# Side-chain swaps in an antibody Fv against YtxJ

The starting design was an antibody Fv modelled against the bacillithiol system protein YtxJ from Chitinophagaceae, with its heavy-chain loops resting on a largely helical patch. All structures and binding effects described here were computed, and none was measured.

Target sequence: MQLTPLESLDQLKELSQSESKQVILKHNTTCPISKGVLQRLESTDAVIPGIATIHVLDLHAHRDVSDAIATQFGVEHQSPQLLVLQKGSCVYTEWGYDISAEATAEALEDVGN

Starting design: VH: QVQLVQSGAEVKKPGSSVKVSCKASGGSLLSLVLSWVRQAPGQGLEWMGWISALLDKANYAQKFQGRVIITADESSNTAYMELNSLKSEDTAVYYCAKIGLYYLGGEIYPTASSSDIWGQGTMVTVSS VL: DIVLTQTPLSLPVSLGDQASISCRSSQSLLHSDGDQLRHWYLQKPGQSPKLLIYKLSKRASGVPDRFSGSGSGTDFTLKISRVEAEDLGVYFCSQSLQPSSITFGAGTKLELK

Predicted structure:
């Protein structure tokens, strides 16, 4: 999957309001766990049906965006943390070593368009 | 650090409307979920509603439904609370405050934010 | 309508006293995780309210450890182990028991005898 930076609240607003599912990874650039998670998601073997892009939030650089995610979607901050947003809601979240493309794909099978 | 600065005191006649502003400084309005709370002189706190500009969602207490309009203007980084058809019992200090949202059982519940921020309050006096 | 009954409404104390303020909701919690929705505020004369205890028992930033919160069922309690002059003011409990709704108690005035 392709990686695109998430760097602003305006980008978060657009992602959160999208009709399609949007995947965010909160990434800690100094954390080995977070680096490993990112590397696995970037792999060509990592597939989430209907998802071509992961929006990567650098937690050290964009604390305002991270705080807004926690405040607006009622999801306790974790590092690393994956979220799927759709139509103003967080429809899936996972954190730490449990983050994977397979687990995300399985969880999203139960979520409608 | 985000601060909330409200518009000045107002004196209104019964039947008129008031629009109180709440400007965020030191941060973006998009980072906030804002609640409006009022306090009549010598009385307790009464919740009126909340807004998220990021989610484009607003919600109102049932008591104020149909009389209150809560809006957000991203270009001025300012939220507004408008209360219509004013009565003498609407005399109060009106506050904007930062809250968070909590998702439980498929529903949204407003809750305290661990980062507590309140505006200074706006006195609205309704007298004939 | 949900009512939070706060007792006592007036609590005269001497400095150094223990103080206890109770809050009781008129309804049972809709979900077992209601602790996340129960809070305490302090309002000093001429000031905006300020968060004191959130999510039943967590102290807000800068709140001294002489303040504690607890609760079970429909009841929750704020305790002050040793009242200081800076603790005087009006205490409000709050709870969100229904979606999109916040309720406040009537307040307890903590004042010197």
């Amino acid at each position: 999957m392709q990686l695109t930076p998430l760097e602003s609240l305006d980008q978060l607003k657009e992602l959160s309001q999208s009709e399609s599912k949007q995947v965010i990874l909160k990434h800690n650039t100094t954390c080995p766990i977070s680096k490993g998670v990112l590397q696995r998601l970037e792999s060509t073997d990592a597939v989430i049906p209907g998802i071509a892009t992961i929006h990567v939030l650098d937690l050290h650089a964009h604390r305002d965006v991270s705080d807004a995610i926690a405040t607006q979607f009622g999801v306790e901050h974790q590092s690393p943390q994956l979220l799927v947003l759709q139509k103003g809601s967080c429809v899936y979240t996972e954190w730490g070593y449990d983050i994977s493309a397979e687990a995300t794909a399985e969880a999203l099978e139960d979520v409608g368009n | 650090q985000v601060q909330l600065v409200q518009s000045g005191a107002e004196v209104k006649k019964p039947g008129s409307s008031v629009k109180v502003s709440c400007k965020a400084s030191g941060g973006s309005l998009l980072s906030l979920v804002l609640s409006w709370v009022r306090q009549a002189p010598g009385q307790g706190l009464e919740w009126m509603g909340w807004i998220s500009a990021l989610l484009d969602k607003a919600n109102y207490a049932q008591k104020f439904q149909g009389r209150v309009i809560i809006t957000a203007d991203e270009s001025s980084n300012t939220a507004y609370m408008e209360l219509n058809s004013l009565k003498s019992e609407d005399t109060a200090v009106y506050y904007c405050a930062k809250i968070g949202l909590y998702y439980l059982g498929g529903e949204i519940y407003p809750t305290a934010s661990s980062s507590d921020i309140w505006g200074q309050g706006t006195m609205v006096t309704v007298s004939s | 309508d949900i009512v939070l009954t706060q007792t006592p409404l007036s609590l005269p104390v001497s400095l150094g006293d223990q103080a206890s303020i109770s809050c009781r909701s008129s309804q049972s919690l809709l979900h077992s995780d209601g602790d996340q929705l129960r809070h305490w505020y302090l309002q000093k004369p001429g000031q905006s309210p300020k968060l004191l205890i959130y999510k039943l028992s967590k102290r807000a930033s800068g709140v001294p450890d002489r303040f504690s919160g607890s609760g079970s069922g429909t009841d929750f309690t704020l305790k002050i182990s040793r009242v200081e002059a800076e603790d005087l003011g009006v205490y409000f409990c709050s709870q969100s028991l229904q979606p999109s709704s916040i309720t406040f108690g009537a307040g307890t005035k903590l004042e010197l005898k």

Residues are numbered sequentially along each chain, not by an antibody scheme.

In CDR-H1, heavy-chain L30 lay against target L9 and D10 and hydrogen-bonded through its backbone to target Q72. Heavy-chain S31 touched target L9, and heavy-chain V33 touched target T71. In CDR-H2, heavy-chain S52 hydrogen-bonded to target Q72. Heavy-chain L54 sat among target L12, K13 and Q72, with its backbone bonded to Q17, while heavy-chain L55 covered target Q72, F73 and G88.

In CDR-H3, heavy-chain L101 paired backbone to backbone with target T71. Heavy-chain Y103 bonded to the backbone of target Q72 and leaned on F73 and G74. From the framework, heavy-chain E74 formed a salt bridge with target K13, close to the like-charged target D10.

## Round 1: heavy-chain L55I

With heavy-chain L55I, the modelled complex seemed about as tightly bound as the starting design. Isoleucine still reached target F73 and G88 but no longer Q72. Elsewhere, the backbones of heavy-chain A53 and L54 gained hydrogen bonds to target Q17 and S16 respectively, heavy-chain V33 met target Q72, and heavy-chain S31 left target L9.

Moving the branch point preserves size and hydrophobicity, so these small trades probably cancelled out. The swap was not kept.

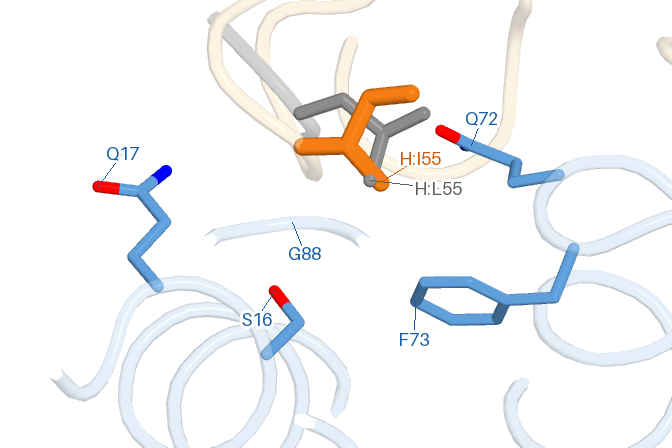
Heavy-chain L55I near target S16, Q17, Q72, F73 and G88, with the old side chain in gray, the new one in orange and target residues in blue. Only one of the repeated predictions is pictured each time, with dashes for its possible hydrogen bonds; only those that persist from model to model count as bonds in the text.

## Round 2: heavy-chain Y103R

Carrying heavy-chain Y103R, the binder was predicted to attach far more firmly. The tyrosine's contacts with target Q72, F73 and G74 gave way to a hydrogen bond from arginine to the backbone of target C90, in a strand. Heavy-chain V33 and L101 also settled against target Q72.

Arginine is long and flexible, and its hydrogen-bond donors suit a backbone carbonyl. Reaching the strand may have added an anchor while letting the neighbors seat better. This became the best design so far.

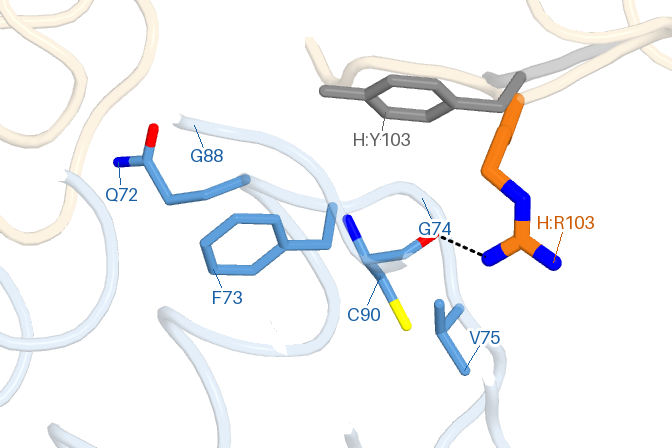
Heavy-chain Y103R with target Q72, F73, G74 and C90.

## Round 3: heavy-chain L54N

In the computational screen, heavy-chain L54N was predicted to weaken binding severely relative to the best design so far. Leucine had nestled against target L12, K13 and Q72, whereas the asparagine variant could not be placed reliably on the target.

A leucine and the carbon stretches of lysine and glutamine offer a greasy surface, which a shorter, polar amide probably covered poorly. The leucine stayed.

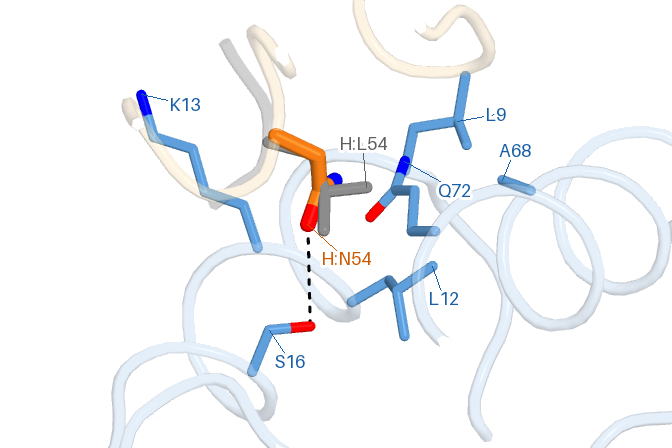
Heavy-chain L54N among target L9, L12, K13 and Q72.

## Round 4: heavy-chain L32R

With heavy-chain L32R, the complex seemed far more loosely bound in the prediction. This CDR-H1 leucine had contributed a backbone hydrogen bond to target Q72, and no trustworthy binding arrangement emerged for the variant.

Arginine has the same backbone, so that contact does not explain the loss. Perhaps the hydrophobic side chain supported the loop in a way a charged one could not. The swap was dropped.

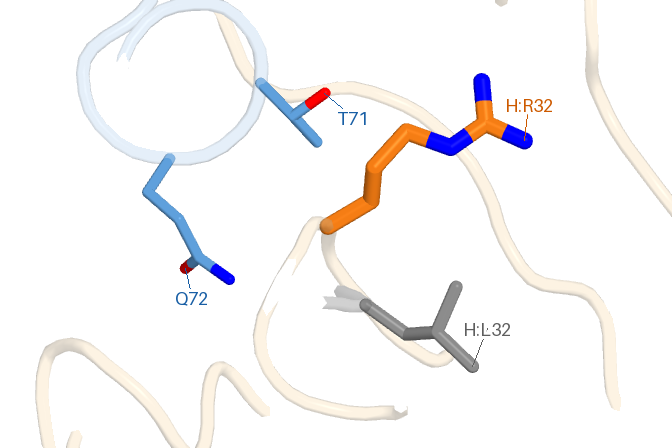
Heavy-chain L32R, laid onto the earlier design's pose, beside target T71 and Q72.

## Round 5: heavy-chain L55Y

Carrying heavy-chain L55Y, the binder was expected to hold on much less firmly. Leucine had rested on target F73 and G88, but with tyrosine the binder's position became too uncertain to assign contacts.

A plausible reading is that the long, rigid ring did not fit a space that had accepted leucine and isoleucine. The swap was set aside.

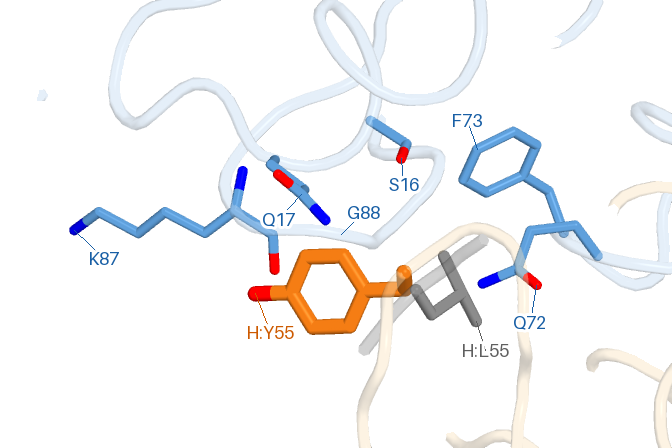
Heavy-chain L55Y near target Q72, F73, K87 and G88.

## Round 6: heavy-chain L55Q

Heavy-chain L55Q was predicted to weaken binding. Glutamine kept the leucine's contact with target F73 and added a hydrogen bond to the backbone of target Q72, but it lost target G88.

An amide must shed water to enter an interface, and the new bond probably did not repay both that cost and the lost nonpolar contact. Leucine was retained.

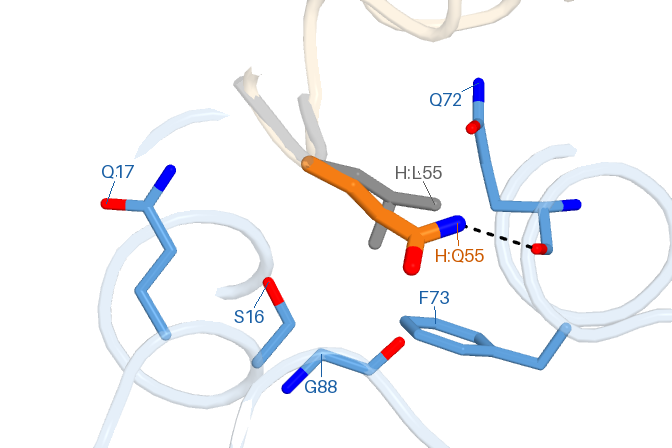
Heavy-chain L55Q with target Q72, F73 and G88.

## Round 7: heavy-chain G100D

With heavy-chain G100D, the computed complex seemed more tightly bound. The CDR-H3 glycine had only grazed target T71, whereas aspartate rested properly against it. The backbone bond from heavy-chain L32 to target Q72 disappeared.

No salt bridge appeared, so the benefit may have come from filling a gap or from stiffening the loop by replacing glycine. G100D joined Y103R in the best design so far.

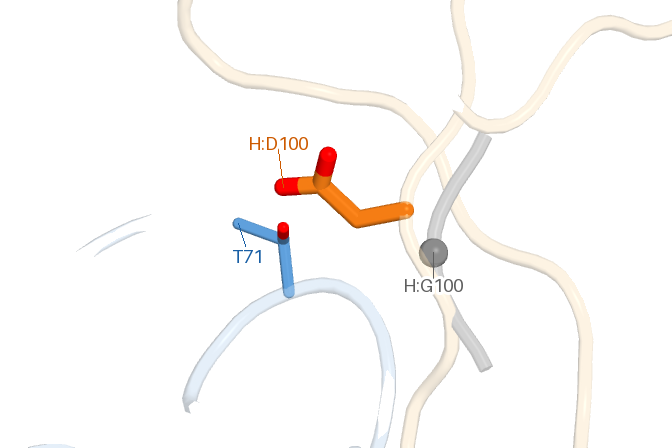
Heavy-chain G100D beside target T71.

## Round 8: heavy-chain L32M

Carrying heavy-chain L32M, the binder was predicted to attach with about equal firmness. Both leucine and methionine merely brushed target Q72, although heavy-chain L54 lost a contact with target F73.

Taken with the arginine result, this suggested that the position needed hydrophobic character more than an exact shape, possibly for the binder's own packing. The swap was not carried forward.

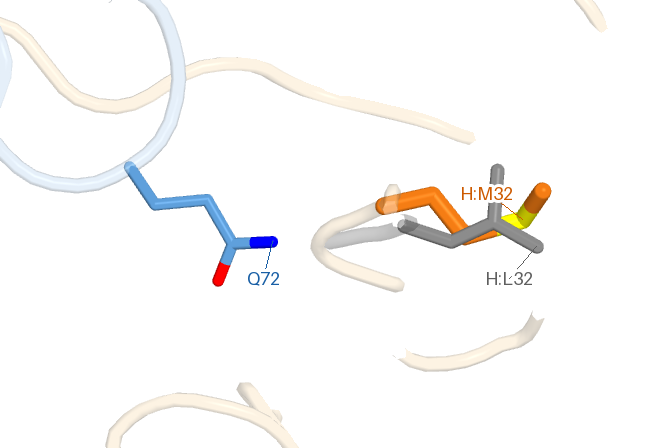
Heavy-chain L32M next to target Q72.

## Round 9: heavy-chain L30R

The screen predicted that heavy-chain L30R would weaken binding. Arginine stayed against target L9 and formed a salt bridge with target D10, but the leucine's backbone bond to target Q72 was lost and the binder shifted. Heavy-chain S31 now reached target D64 and A68, and heavy-chain V33 moved from target Q72 to T71. Heavy-chain A53 and L54 lost their backbone bonds to target K13 and Q17 respectively.

The charge pair apparently did not make up for disturbing CDR-H2. The swap was discarded.

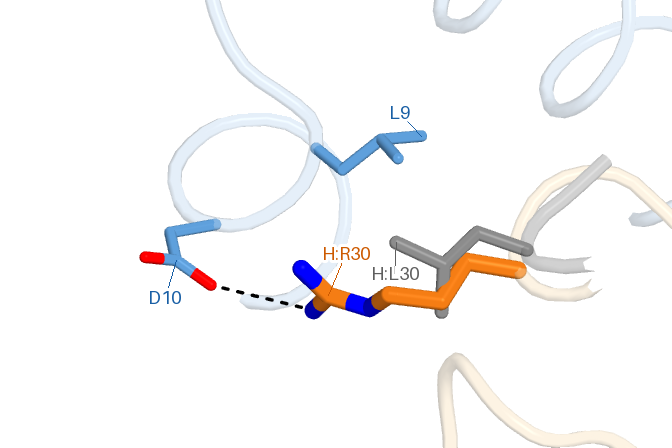
Heavy-chain L30R with target L9 and D10, the old binder laid onto the new pose.

## Round 10: heavy-chain S31M

With heavy-chain S31M, the modelled complex seemed about as tightly bound as before. Serine had made only glancing contact with target L9 and Q72, while methionine lay against target L9 and D64.

The added contact may have been offset by the cost of immobilizing a flexible side chain. Serine stayed.

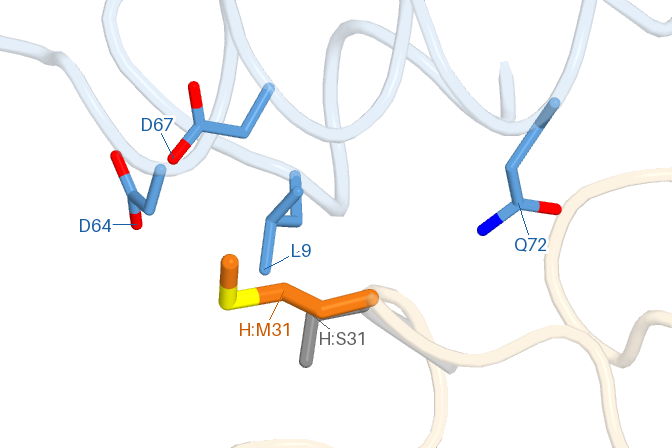
Heavy-chain S31M near target L9, D64, D67 and Q72.

## Round 11: heavy-chain L101I

Carrying heavy-chain L101I, the binder was predicted to attach less firmly. Isoleucine preserved both the backbone pairing with target T71 and the contact with target Q72. The difference showed up at heavy-chain R103, which lost the backbone pairing and packing it had by then with target G74, and touched target F73 instead.

Branching next to the backbone restricts a loop's conformations, and this may have displaced the nearby arginine. The swap was not kept.

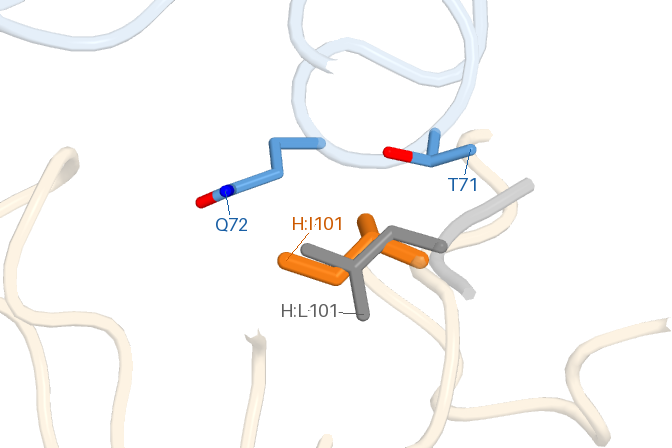
Heavy-chain L101I beside target T71 and Q72.

## Round 12: heavy-chain S28G

Heavy-chain S28G was predicted to leave binding essentially unchanged. The CDR-H1 serine had just skimmed target L9, and glycine made no consistent contact. Heavy-chain E74 also lost its packing against target K13.

The serine was probably too peripheral to contribute much. The best design so far stood.

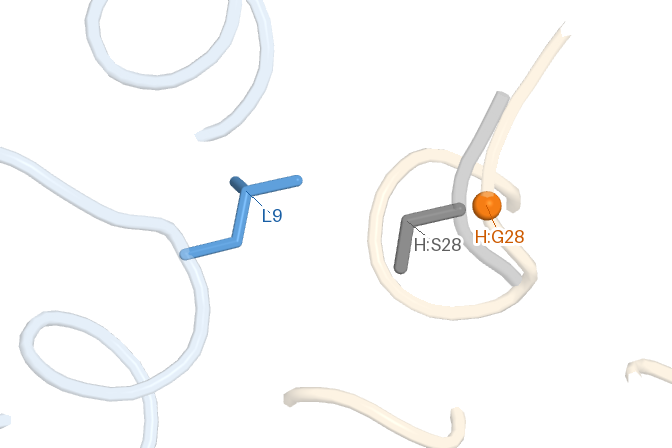
Heavy-chain S28G near target L9.

## Round 13: heavy-chain L30S

With heavy-chain L30S, the predicted complex seemed much more loosely bound. Serine kept the backbone bond to target Q72 but gave up the leucine's packing against target L9 and D10. Heavy-chain A53 also lost its bond to target K13. New backbone bonds from heavy-chain L32 to target Q72 and from heavy-chain L101 to target G74 did not compensate, nor did the separation of heavy-chain E74 from target D10.

Nonpolar coverage of target L9 probably mattered, which would fit the milder loss with arginine, whose long chain still reached it. Leucine remained.

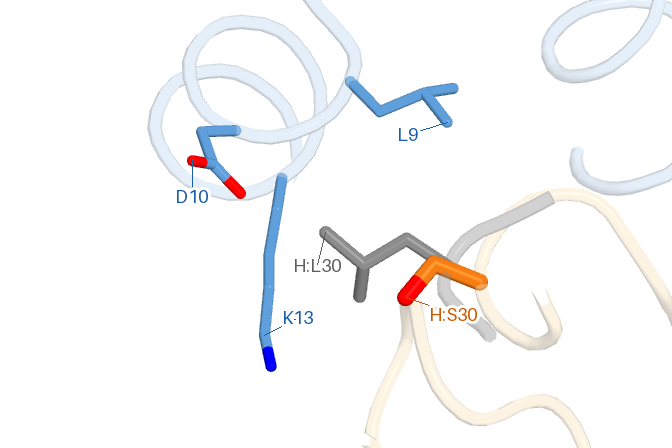
Heavy-chain L30S with target L9, D10 and K13.

## Round 14: heavy-chain L55Y

Carrying heavy-chain L55Y, now alongside G100D, the binder was again expected to attach far less firmly. Leucine had covered target Q72, F73 and G88. Tyrosine kept Q72 but otherwise lay against target K13 and Q17, hydrogen-bonding to S16.

Heavy-chain A53 and L54 lost their backbone bonds to that helix, and heavy-chain L30 left target D10, although heavy-chain S31 and V33 gained target D64 and T71 respectively. The ring seemed to find room only by unsettling its neighbors, and the swap was dropped.

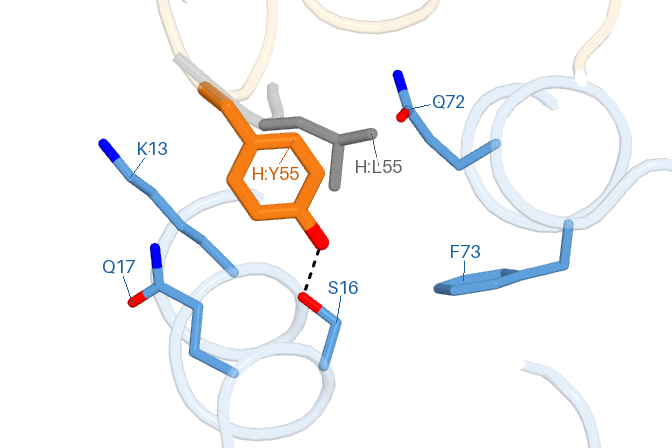
Heavy-chain L55Y among target K13, S16, Q17, Q72 and F73, the old binder laid onto the new pose.

## Round 15: heavy-chain D56G

In the screen, heavy-chain D56G was predicted to strengthen binding. Neither aspartate nor glycine at this CDR-H2 position did more than brush target Q17. Next door, however, heavy-chain K57 gained packing against target G88 and a hydrogen bond to target S89. The backbone bond of heavy-chain A53 moved from target K13 to Q17, and heavy-chain L54 lost target F73.

Glycine may have let the loop turn more easily, or removing the negative charge may have freed the lysine. The swap was added to the best design so far.

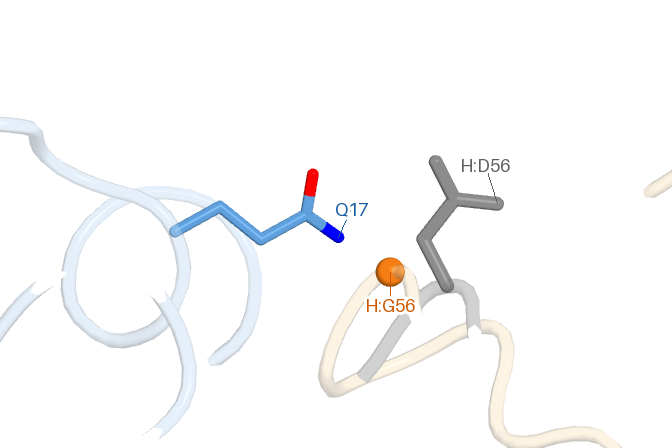
Heavy-chain D56G beside target Q17.

## Round 16: heavy-chain L55I

With heavy-chain L55I on this background, the computed complex seemed about as tightly bound. Leucine had touched target Q72 and F73, whereas isoleucine touched target F73 and G88.

As in round 1, either aliphatic side chain appeared to serve against the target phenylalanine. Leucine was kept.

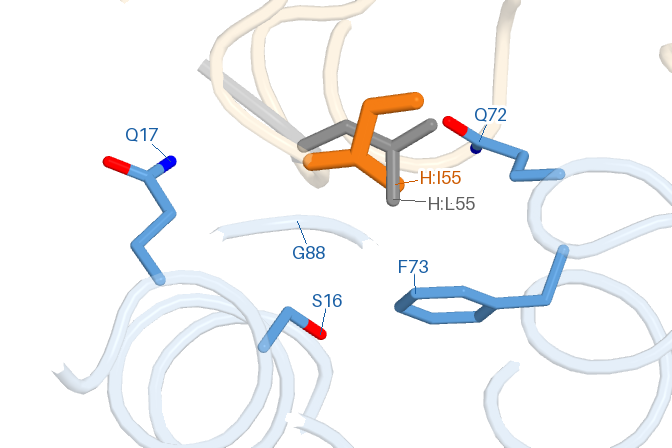
Heavy-chain L55I with target Q72, F73 and G88.

## The resulting design

The best design overall came from round 15 and carried heavy-chain D56G + G100D + Y103R. It was predicted to bind far better than the starting design, and its interface was modelled with confidence.

Final design: VH: QVQLVQSGAEVKKPGSSVKVSCKASGGSLLSLVLSWVRQAPGQGLEWMGWISALLGKANYAQKFQGRVIITADESSNTAYMELNSLKSEDTAVYYCAKIDLYRLGGEIYPTASSSDIWGQGTMVTVSS VL: DIVLTQTPLSLPVSLGDQASISCRSSQSLLHSDGDQLRHWYLQKPGQSPKLLIYKLSKRASGVPDRFSGSGSGTDFTLKISRVEAEDLGVYFCSQSLQPSSITFGAGTKLELK

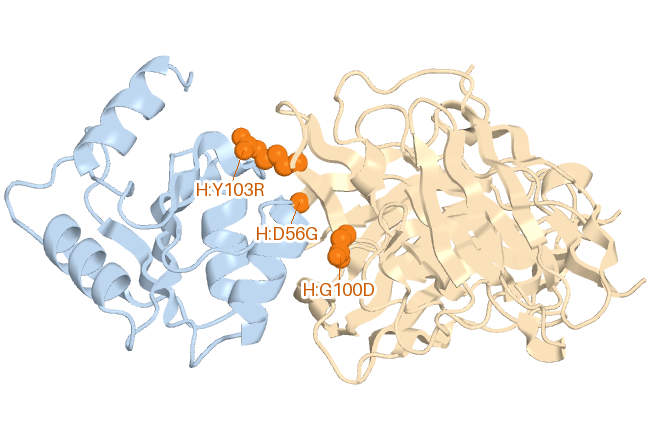
The whole final complex, with the target in pale blue, the binder in pale orange and side chains that differ from the start as orange spheres.

## What this target wants from a binder

The predictions favored medium-sized aliphatic side chains against the target's helical patch: heavy-chain L30 on target L9, D10 and K13, heavy-chain L54 on target L12, K13 and Q72, and leucine or isoleucine at heavy-chain position 55 on target F73. Target Q72 was the hub, also meeting heavy-chain V33, S52 and L101. Heavy-chain position 32 accepted leucine or methionine, while positions 28 and 31 tolerated the swaps tried. The salt bridge from heavy-chain E74 to target K13 was present at both start and finish but was never tested directly, and the light chain was never varied.

Around that core, the models favored aspartate over glycine at heavy-chain position 100 against target T71, leucine over isoleucine at 101, and arginine at 103 reaching the backbone of target C90. They also favored glycine at heavy-chain position 56, with heavy-chain K57 engaging target G88 and S89.

The predictions argued against polar or charged replacements for the heavy-chain leucines at 30, 32, 54 and 55, and against a bulky tyrosine at 55. A new salt bridge or hydrogen bond was not enough when it came at the expense of this nonpolar packing or the backbone bonds beside it.